Researcher: The target is a bacterial type II toxin-antitoxin system ParE-like toxin domain-containing protein, with the sequence: MRLLETAKFQRLRKRLKDRQEHDALKEAVLRILEDPSAGKKLKGEFKDLLSYRFQVRGRARRLIYKRDGDTITLLSFGPRQGVYK

The starting nanobody, numbered sequentially along its chain, is: QVQLVESGGGLVQAGGSLRLSCAASGRTSHLFQIGWFRQAPGKEREIVGAIYRKGSTAYYADSVRGRVTISRDYAQNTVYLQMNSLKPEDTAVYYCAATDDFSTDYPMKPESVDYWGQGTQVTVSS

Modelled complex:
Amino acid sequence: MRLLETAKFQRLRKRLKDRQEHDALKEAVLRILEDPSAGKKLKGEFKDLLSYRFQVRGRARRLIYKRDGDTITLLSFGPRQGVYK
Amino acid sequence: QVQLVESGGGLVQAGGSLRLSCAASGRTSHLFQIGWFRQAPGKEREIVGAIYRKGSTAYYADSVRGRVTISRDYAQNTVYLQMNSLKPEDTAVYYCAATDDFSTDYPMKPESVDYWGQGTQVTVSS
């Protein structure tokens, strides 16, 4: 299983200053590597993307990714509002 | 914060088998990748195999593919390297290695390793 990240994902990840946010994101990525179909398929203009829900201190977060064969591309993460931009 | 201790090395004849163990202690629930490197005399340290902390398909270097298997005992925080059909060129010090931080590199690169074990010698005689 090959793992890629977009420039946007990398910037968002490197701006995280909170250890709990980093650990939660890392755990979400590990879950997707274990089961690439764990996310929900999105509708409309994002129909080729998947959204994996996770939490940081009880607050909802989404990890946006896509799967092409044996490759997973990480696109974005964060609170539901704005995560697709 | 994480300590890795290898065991199971020793002297074995060509064609034989060994199982190496890597006992991990400390803050192990935050590890990202775990695996094995080896260093033969006069050579650079090289990857043998790696896995993500969550049970997934392991990576194996071409030089050992088909002859080694990485497995885990979650209850004892132990990772194993089963080596079969050993050859004299497998003679090396074997190191357990682990990373803490997220990375898209798979397998982990030696410069990205956060924790190294002390190493265990494997010697394969002809």
């Amino acid at each position: 299983m090959r793992l890629l990240e977009t420039a946007k994902f990398q910037r968002l990840r490197k701006r995280l200053k909170d250890r709990q946010e980093h650990d939660a994101l890392k755990e979400a990525v590990l879950r997707i590597l274990e089961d690439p179909s764990a996310g929900k398929k999105l509708k409309g203009e994002f129909k080729d993307l998947l959204s994996y829900r996770f939490q940081v201190r009880g607050r909802a977060r989404r990890l946006i990714y896509k799967r092409d064969g044996d490759t997973i591309t990480l696109l974005s993460f964060g609170p539901r509002q704005g995560v697709y931009k | 914060q994480v300590q890795l201790v290898e065991s199971g090395g020793g002297l074995v004849q060509a064609g034989g088998s060994l199982r190496l163990s890597c006992a991990a202690s400390g803050r192990t629930s935050h590890l990202f990748q775990i695996g094995w490197f080896r260093q033969a005399p006069g050579k650079e340290r090289e990857i043998v195999g790696a896995i993500y902390r969550k049970g997934s398909t392991a990576y194996y270097a071409d030089s050992v593919r088909g002859r080694v298997t990485i497995s885990r005992d979650y209850a004892q925080n132990t990772v194993y390297l089963q080596m079969n059909s050993l050859k004299p060129e497998d003679t090396a010090v074997y190191y357990c290695a682990a990373t803490d931080d997220f990375s898209t590199d798979y397998p982990m690169k030696p410069e990205s390793v956060d924790y190294w074990g002390q190493g265990t010698q494997v010697t394969v005689s002809s």

Modeller: All structures and binding changes here are computed predictions, not laboratory measurements.

Researcher: If we introduce Phe32Arg and Arg53Thr, should we expect the binder to improve?

Modeller: No, expect a large decline. In the starting design, Phe32 in CDR1 rests against the target's Lys26 and Leu30, while Arg53 in CDR2 touches that same leucine and forms a salt bridge with the target's Glu27. The variant has no reliable placement. Putting a positive charge beside a lysine and removing a salt bridge could both hurt, but their effects cannot be separated.

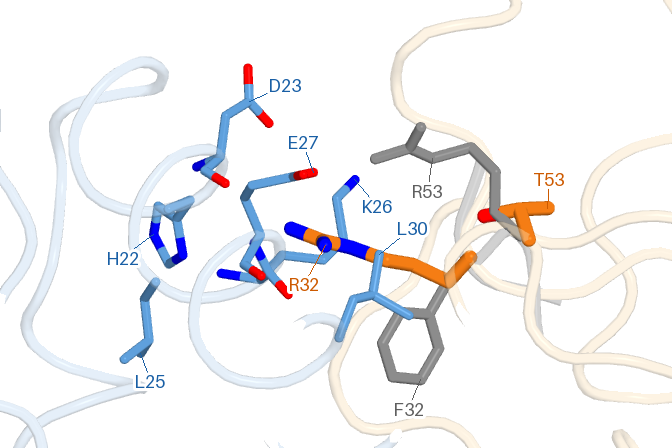
Phe32Arg and Arg53Thr overlaid on the earlier pose near the target's Lys26, Glu27 and Leu30, with old side chains gray, new ones orange and target residues blue. The close-ups each come from a single predicted structure, whose polar contacts are dashed; the text counts only contacts that most of the models share.

Researcher: What outcome would you anticipate from Thr57Ser?

Modeller: A decline in predicted binding, so the starting design remains the parent sequence, the best so far and the one each variant is built on. Neither threonine nor serine keeps steady contact with the target at this CDR2 position, so the contacts offer no explanation.

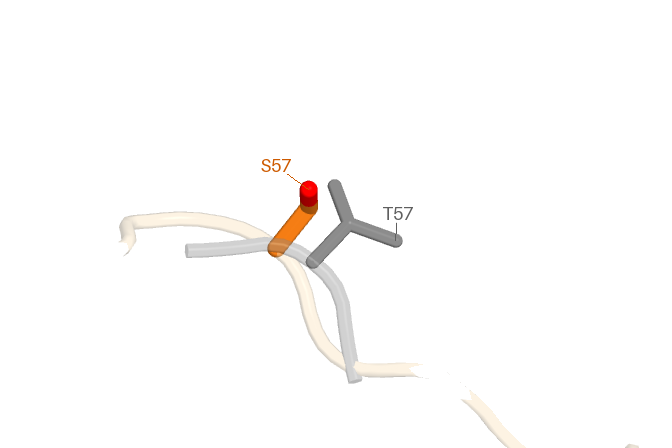
Thr57Ser, with no target residue close enough to draw.

Researcher: Is binding gained or reduced with Gly55Asn?

Modeller: Sharply reduced, by prediction. Gly55 in CDR2 only grazes the target's Glu34, yet with asparagine the binding arrangement becomes uncertain. Glycine allows backbone angles that most residues find costly, so the loop may depend on it for its shape.

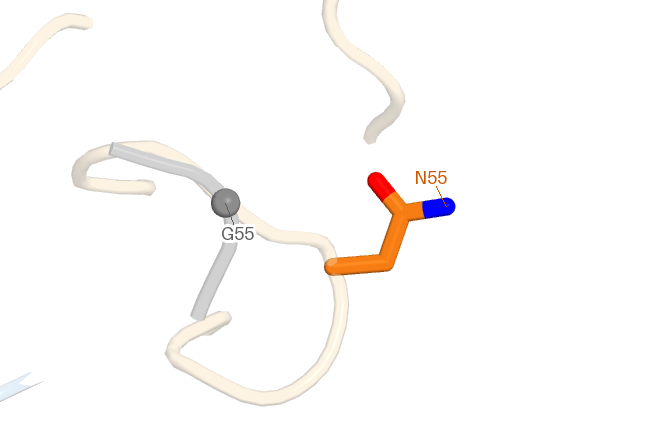
Gly55Asn overlaid on the earlier pose, with no target residue close enough to draw.

Researcher: Does binding get worse or better with the Tyr52Pro and Lys54Arg variant?

Modeller: Much worse, the prediction says. In CDR2, Tyr52 covers the target's Leu30 and Leu33, whereas proline reaches only Leu33. Arg54 keeps the lysine's salt bridge to the target's Glu27 but loses its packing against Leu30 and Glu34.

The whole binder also shifts. Its His30 trades a hydrogen bond to the target's Asp23 for one to Arg19, its Asp100 loses a backbone hydrogen bond to Lys26, and its Phe102 leaves Leu3. New contacts with the target's Met1 and Arg13 apparently do not compensate. Neither substitution can be blamed alone.

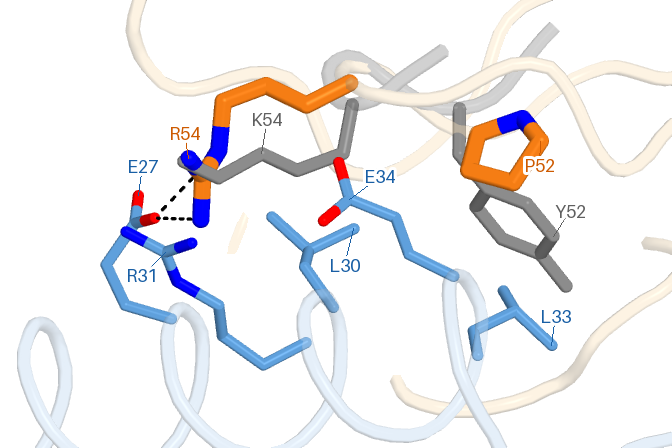
Tyr52Pro and Lys54Arg beside the target's Glu27, Leu30, Arg31, Leu33 and Glu34.

Researcher: Does Arg27Leu reduce the binder's affinity?

Modeller: Yes, it greatly reduces the predicted affinity. Arg27 in CDR1 lies near the target's Arg19, so removing its charge might be expected to relieve repulsion. Instead, no dependable binding mode emerges, a result the contacts do not account for.

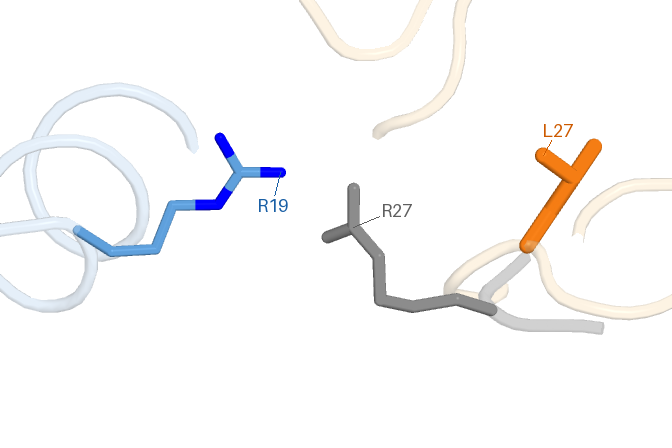
Arg27Leu overlaid on the earlier pose near the target's Arg19.

Researcher: Should we expect Asp100Pro with Thr104Val to improve the binder?

Modeller: No, expect a steep decline. In CDR3, Asp100 holds the target's Lys26 through a salt bridge and a backbone hydrogen bond, and Thr104 lies along the target's strand at Leu3, Leu4 and Glu5. Proline removes the charge and constrains the backbone, while valine keeps threonine's shape but lacks its hydroxyl. Either might contribute to the poorly defined complex that results.

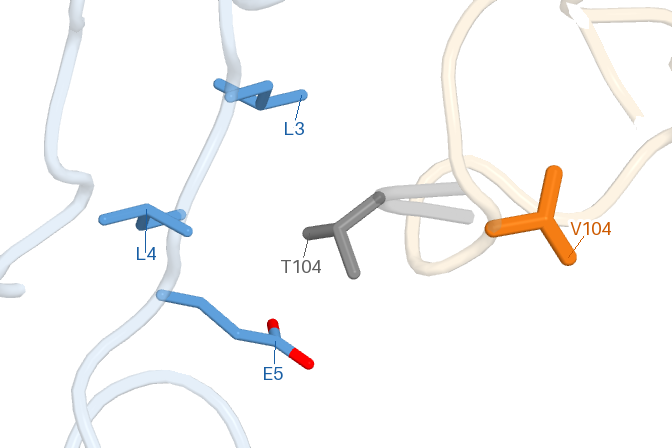
Thr104Val beside the target's Leu3, Leu4 and Glu5.

Researcher: What would you anticipate from Arg53Phe with Phe102Trp?

Modeller: A large predicted decline, with no trustworthy pose. Phenylalanine cannot replace Arg53's salt bridge to the target's Glu27. Phe102 in CDR3 nestles among the target's Leu3, Arg13, Val29 and Leu74, where tryptophan may be too bulky, though this pair does not isolate that effect.

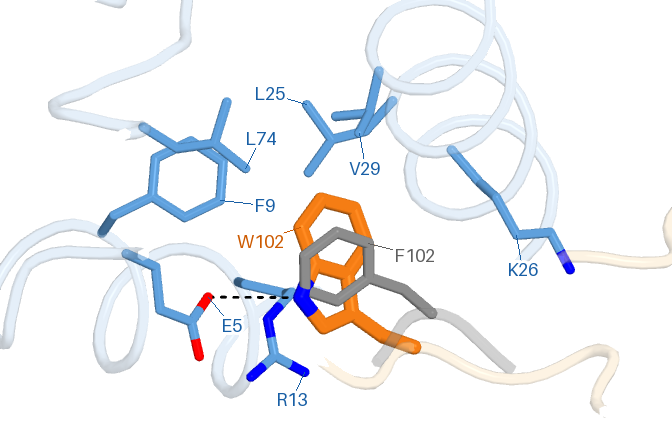
Phe102Trp among the target's Phe9, Arg13, Leu25, Lys26, Val29 and Leu74.

Researcher: Is binding gained or reduced with Leu31Pro and Tyr52His?

Modeller: Modelled binding is heavily reduced, and the binder's position becomes unclear. Leu31 in CDR1 only brushes the target's Leu30, but proline could distort the loop. Histidine at binder position 52 offers a smaller, more polar ring to the target's Leu30 and Leu33. Either could be responsible.

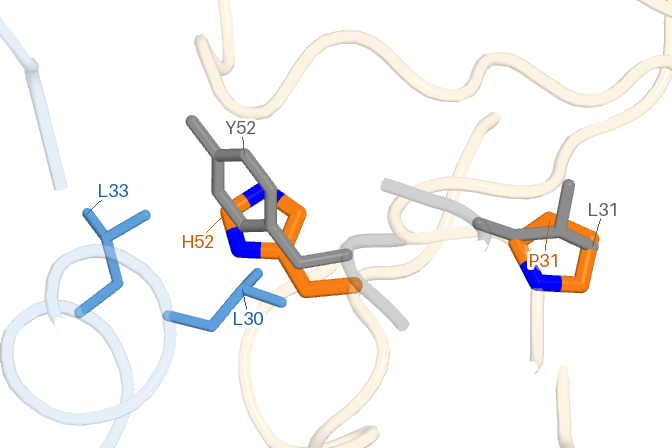
Leu31Pro and Tyr52His overlaid on the earlier pose near the target's Leu30 and Leu33.

Researcher: Does binding get worse or better with Tyr52Ile alone?

Modeller: Far worse, in the prediction. Isoleucine is hydrophobic, like the target's Leu30 and Leu33, but the tyrosine's packing gives way to an unresolved interface. This suggests that hydrophobicity is not enough, and that the ring's reach or flat shape matters.

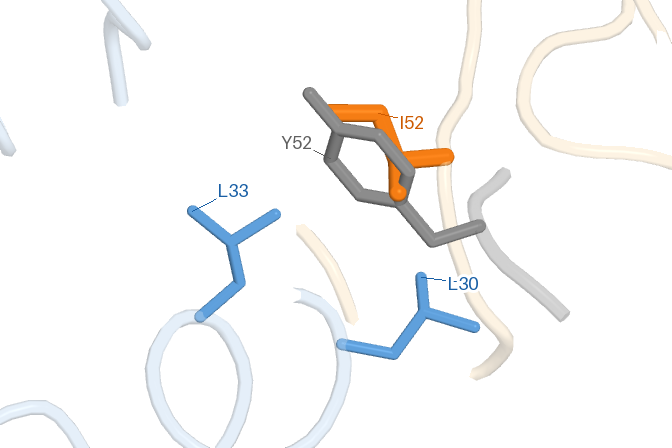
Tyr52Ile beside the target's Leu30 and Leu33.

Researcher: Does Tyr52Asn reduce affinity?

Modeller: Yes, predicted affinity falls steeply, and again the binder finds no convincing position. A short polar amide is probably poor cover for the target's Leu30 and Leu33. Every replacement of Tyr52 is smaller, which fits a need for a broad side chain there.

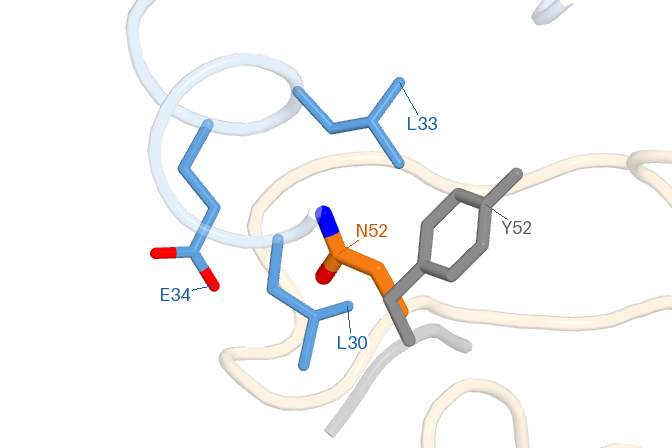
Tyr52Asn beside the target's Leu30, Leu33 and Glu34.

Researcher: If we introduce Phe32Leu and Phe102His, should we expect an improvement?

Modeller: No, expect a major decline, with the binding geometry left in doubt. Leucine removes the ring lying against the target's Lys26 and Leu30, and histidine brings polarity to the largely hydrophobic patch around its Leu3, Val29 and Leu74. Both plausibly weaken packing, in unknown shares.

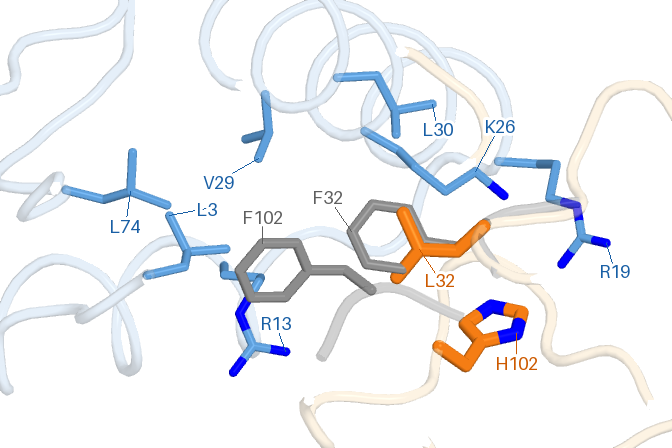
Phe32Leu and Phe102His overlaid on the earlier pose near the target's Leu3, Arg13, Lys26, Val29, Leu30 and Leu74.

Researcher: What outcome would you anticipate from Leu31Val with Phe102Tyr?

Modeller: A pronounced drop in computed binding. Valine shortens a side chain that hardly meets the target, and tyrosine adds a hydroxyl that may be awkward to bury near the target's Leu3, Val29 and Leu74. The modelled complex is too uncertain to show which matters.

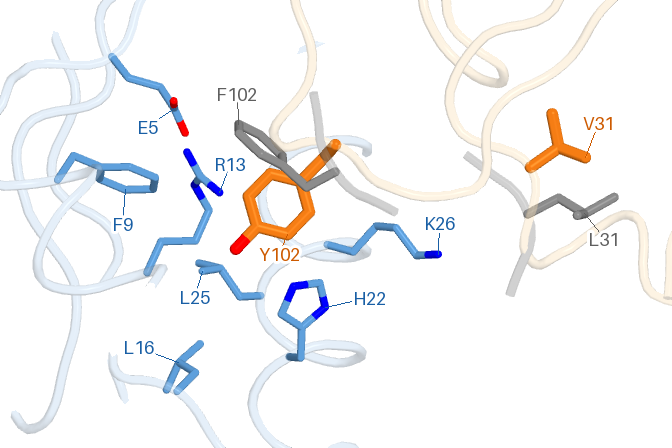
Leu31Val and Phe102Tyr, with the target's Phe9, Arg13, Leu25 and Lys26 among the residues drawn.

Researcher: Is binding gained or reduced with His30Ser and Lys54Arg?

Modeller: Gained, by prediction, and this variant becomes the parent sequence. Ser30 in CDR1 gives up histidine's hydrogen bond to the target's Asp23 but keeps the backbone hydrogen bond to Lys26. Lys54 forms a salt bridge with the target's Glu27, whereas Arg54 bridges both Glu27 and Glu34. It also keeps the packing against Leu30 and Glu34 and adds packing against the target's Arg31, despite their like charges.

Arginine's longer reach and broad charged group plausibly suit this pair of glutamates, but the credit belongs to both substitutions together. Lys54Arg also appears in the poorly scoring Tyr52Pro variant, so its value may depend on its neighbours.

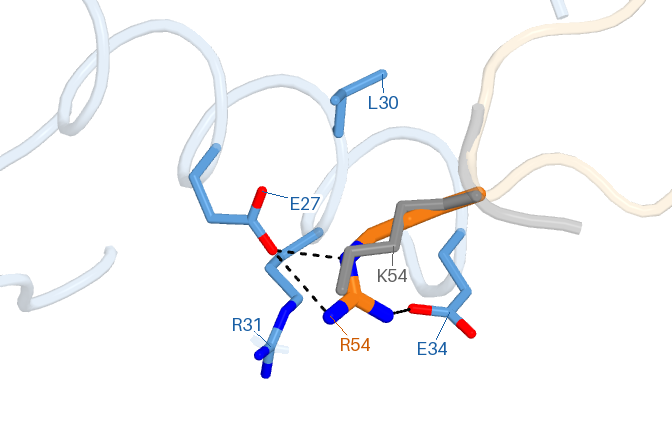
Lys54Arg beside the target's Glu27, Leu30, Arg31 and Glu34.

Researcher: Does binding get worse or better with Arg54Gly?

Modeller: Much worse, as modelled. Glycine loses the salt bridges to the target's Glu27 and Glu34 and the packing against Leu30 and Arg31, leaving only a glancing contact with Glu34. In CDR3, Phe102 also loses the target's Leu3 and Leu74, and Thr104 loses Glu5. Arg54 therefore seems to help seat the whole binder.

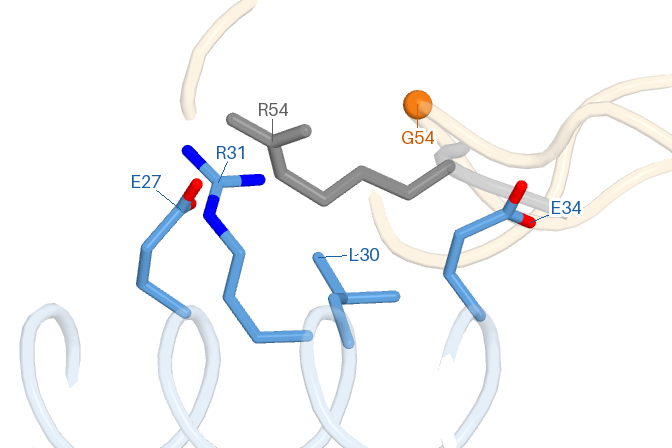
Arg54Gly beside the target's Glu27, Leu30, Arg31 and Glu34.

Researcher: Do Arg54Tyr and Phe102Trp reduce affinity?

Modeller: Yes, a large reduction is predicted. Tyr54 lies against the target's Glu27, Leu30 and Arg31 but cannot form salt bridges, and the binder's Arg53 loses its own bridge to Glu27. Trp102 keeps the target's Leu3 and Arg13 while exchanging Val29 and Leu74 for Phe9, Leu25 and Lys26. The binder's Ser56 gains hydrogen bonding to Glu34, and its Thr104 loses Glu5. The missing charge pairs are a likely cause, though tryptophan may contribute.

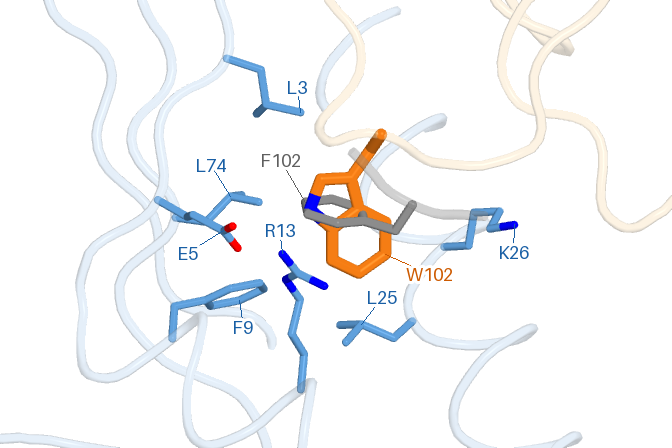
Phe102Trp among the target's Leu3, Phe9, Arg13, Leu25 and Lys26.

Researcher: Should we expect Ser30Asp to improve the binder?

Modeller: No, expect a large decline. Aspartate keeps the backbone hydrogen bond to the target's Lys26 and gains a salt bridge to Arg19, but sits near the target's negatively charged Asp23. Elsewhere, the binder's Asp101 gains a bridge to Arg13 and its Phe102 trades Leu3 for Leu25, while its Arg54 loses hold of Glu34. The new salt bridges seem not to repay the repulsion and the lost contacts.

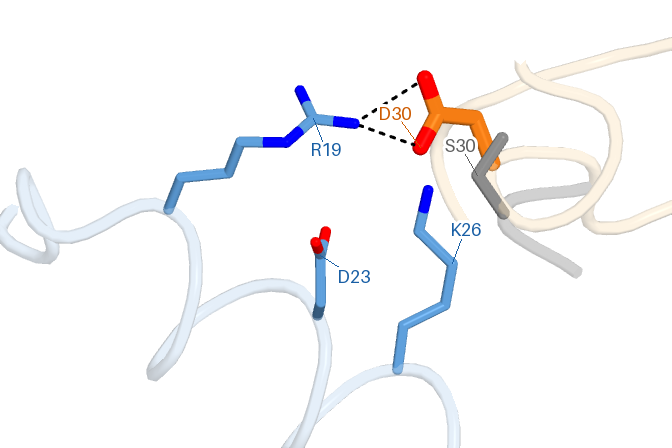
Ser30Asp beside the target's Arg19, Asp23 and Lys26.

Researcher: What would you anticipate from Ser30Tyr with Leu31Tyr?

Modeller: A severe predicted decline, without a well-defined complex. In the parent sequence, Ser30 makes a backbone hydrogen bond to the target's Lys26, and Leu31 skims the target's Leu30. Adjacent tyrosines may crowd or reshape this part of CDR1, but neither is tested alone.

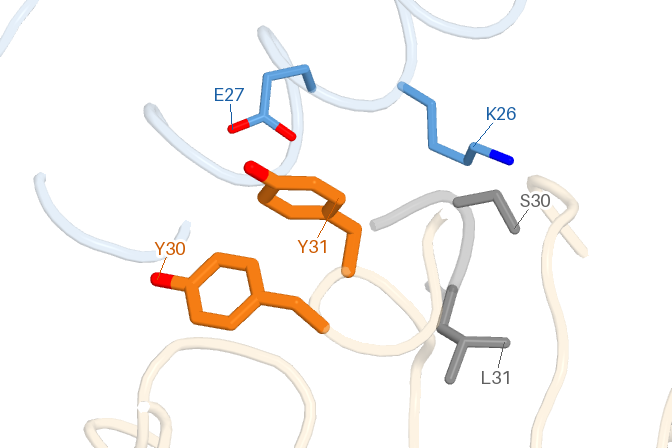
Ser30Tyr and Leu31Tyr overlaid on the earlier pose near the target's Lys26 and Glu27.

Researcher: Is binding gained or reduced with Phe102Ile?

Modeller: Predicted binding is gained, and the substitution is carried forward. Isoleucine keeps the contact with the target's Arg13 and exchanges Leu3, Val29 and Leu74 for Leu25 and Lys26, while the binder's Arg54 stops packing against Glu34. A compact, branched side chain may fit well against Leu25 and the hydrocarbon stretches of Arg13 and Lys26. Tryptophan reaches those residues too, in a variant that fares badly, so the contacts alone do not settle the reason.

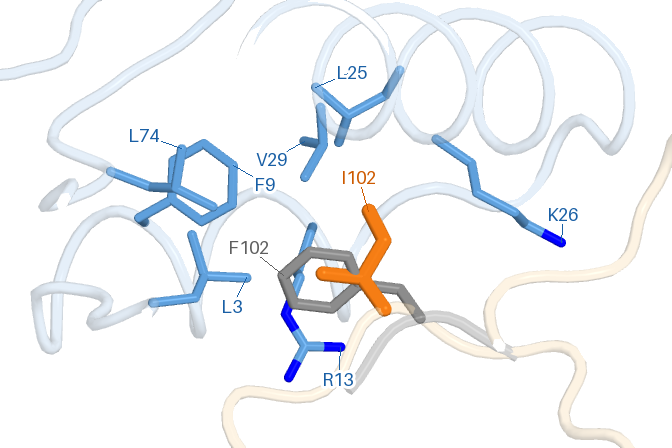
Phe102Ile among the target's Leu3, Phe9, Arg13, Leu25, Lys26, Val29 and Leu74.

Researcher: Which design is best overall?

Modeller: The one carrying His30Ser, Lys54Arg and Phe102Ile, which is predicted to bind far better than the start and has a confidently modelled interface: QVQLVESGGGLVQAGGSLRLSCAASGRTSSLFQIGWFRQAPGKEREIVGAIYRRGSTAYYADSVRGRVTISRDYAQNTVYLQMNSLKPEDTAVYYCAATDDISTDYPMKPESVDYWGQGTQVTVSS

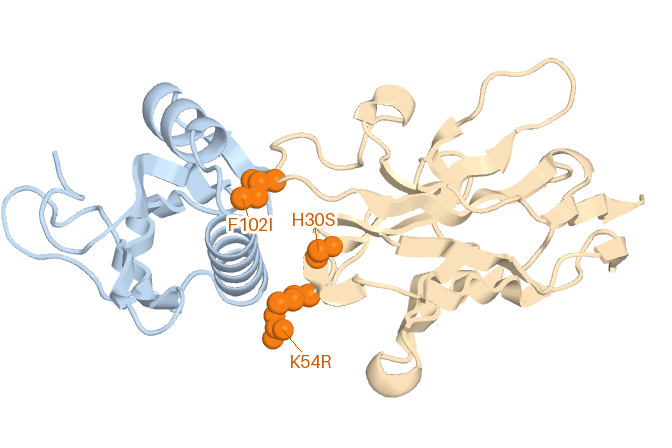
The final complex, with the target pale blue, the binder pale orange and the side chains that differ from the start as orange spheres.

Researcher: What does this target want from a binder?

Modeller: The predictions favor a binder that follows the target's helix from Leu25 to Glu34, pairing its charges and covering its hydrophobic face. Arginines at binder positions 53 and 54 meet the target's Glu27, with Arg54 also reaching Glu34. Broad aromatic side chains suit the exposed patch, with the binder's Tyr52 over Leu30 and Leu33 and its Phe32 over Lys26, Val29 and Leu30. Compact, hydrophobic Ile102 fits against the target's Arg13, Leu25 and Lys26. The binder's Ser30 and Asp100 make backbone hydrogen bonds to Lys26, and its Thr104 rests on the target's strand from Leu3 to Glu5.

The predictions argue against shrinking the binder's Tyr52, removing the positive charge at position 54, or placing an acid at position 30 near the target's Asp23. Prolines in these loops and tryptophan, tyrosine or histidine at position 102 also fare badly, though only in paired substitutions. They also favor keeping the binder's Arg27, Gly55 and Thr57, whose replacements lower modelled binding even though these residues have little or no favorable contact with the target.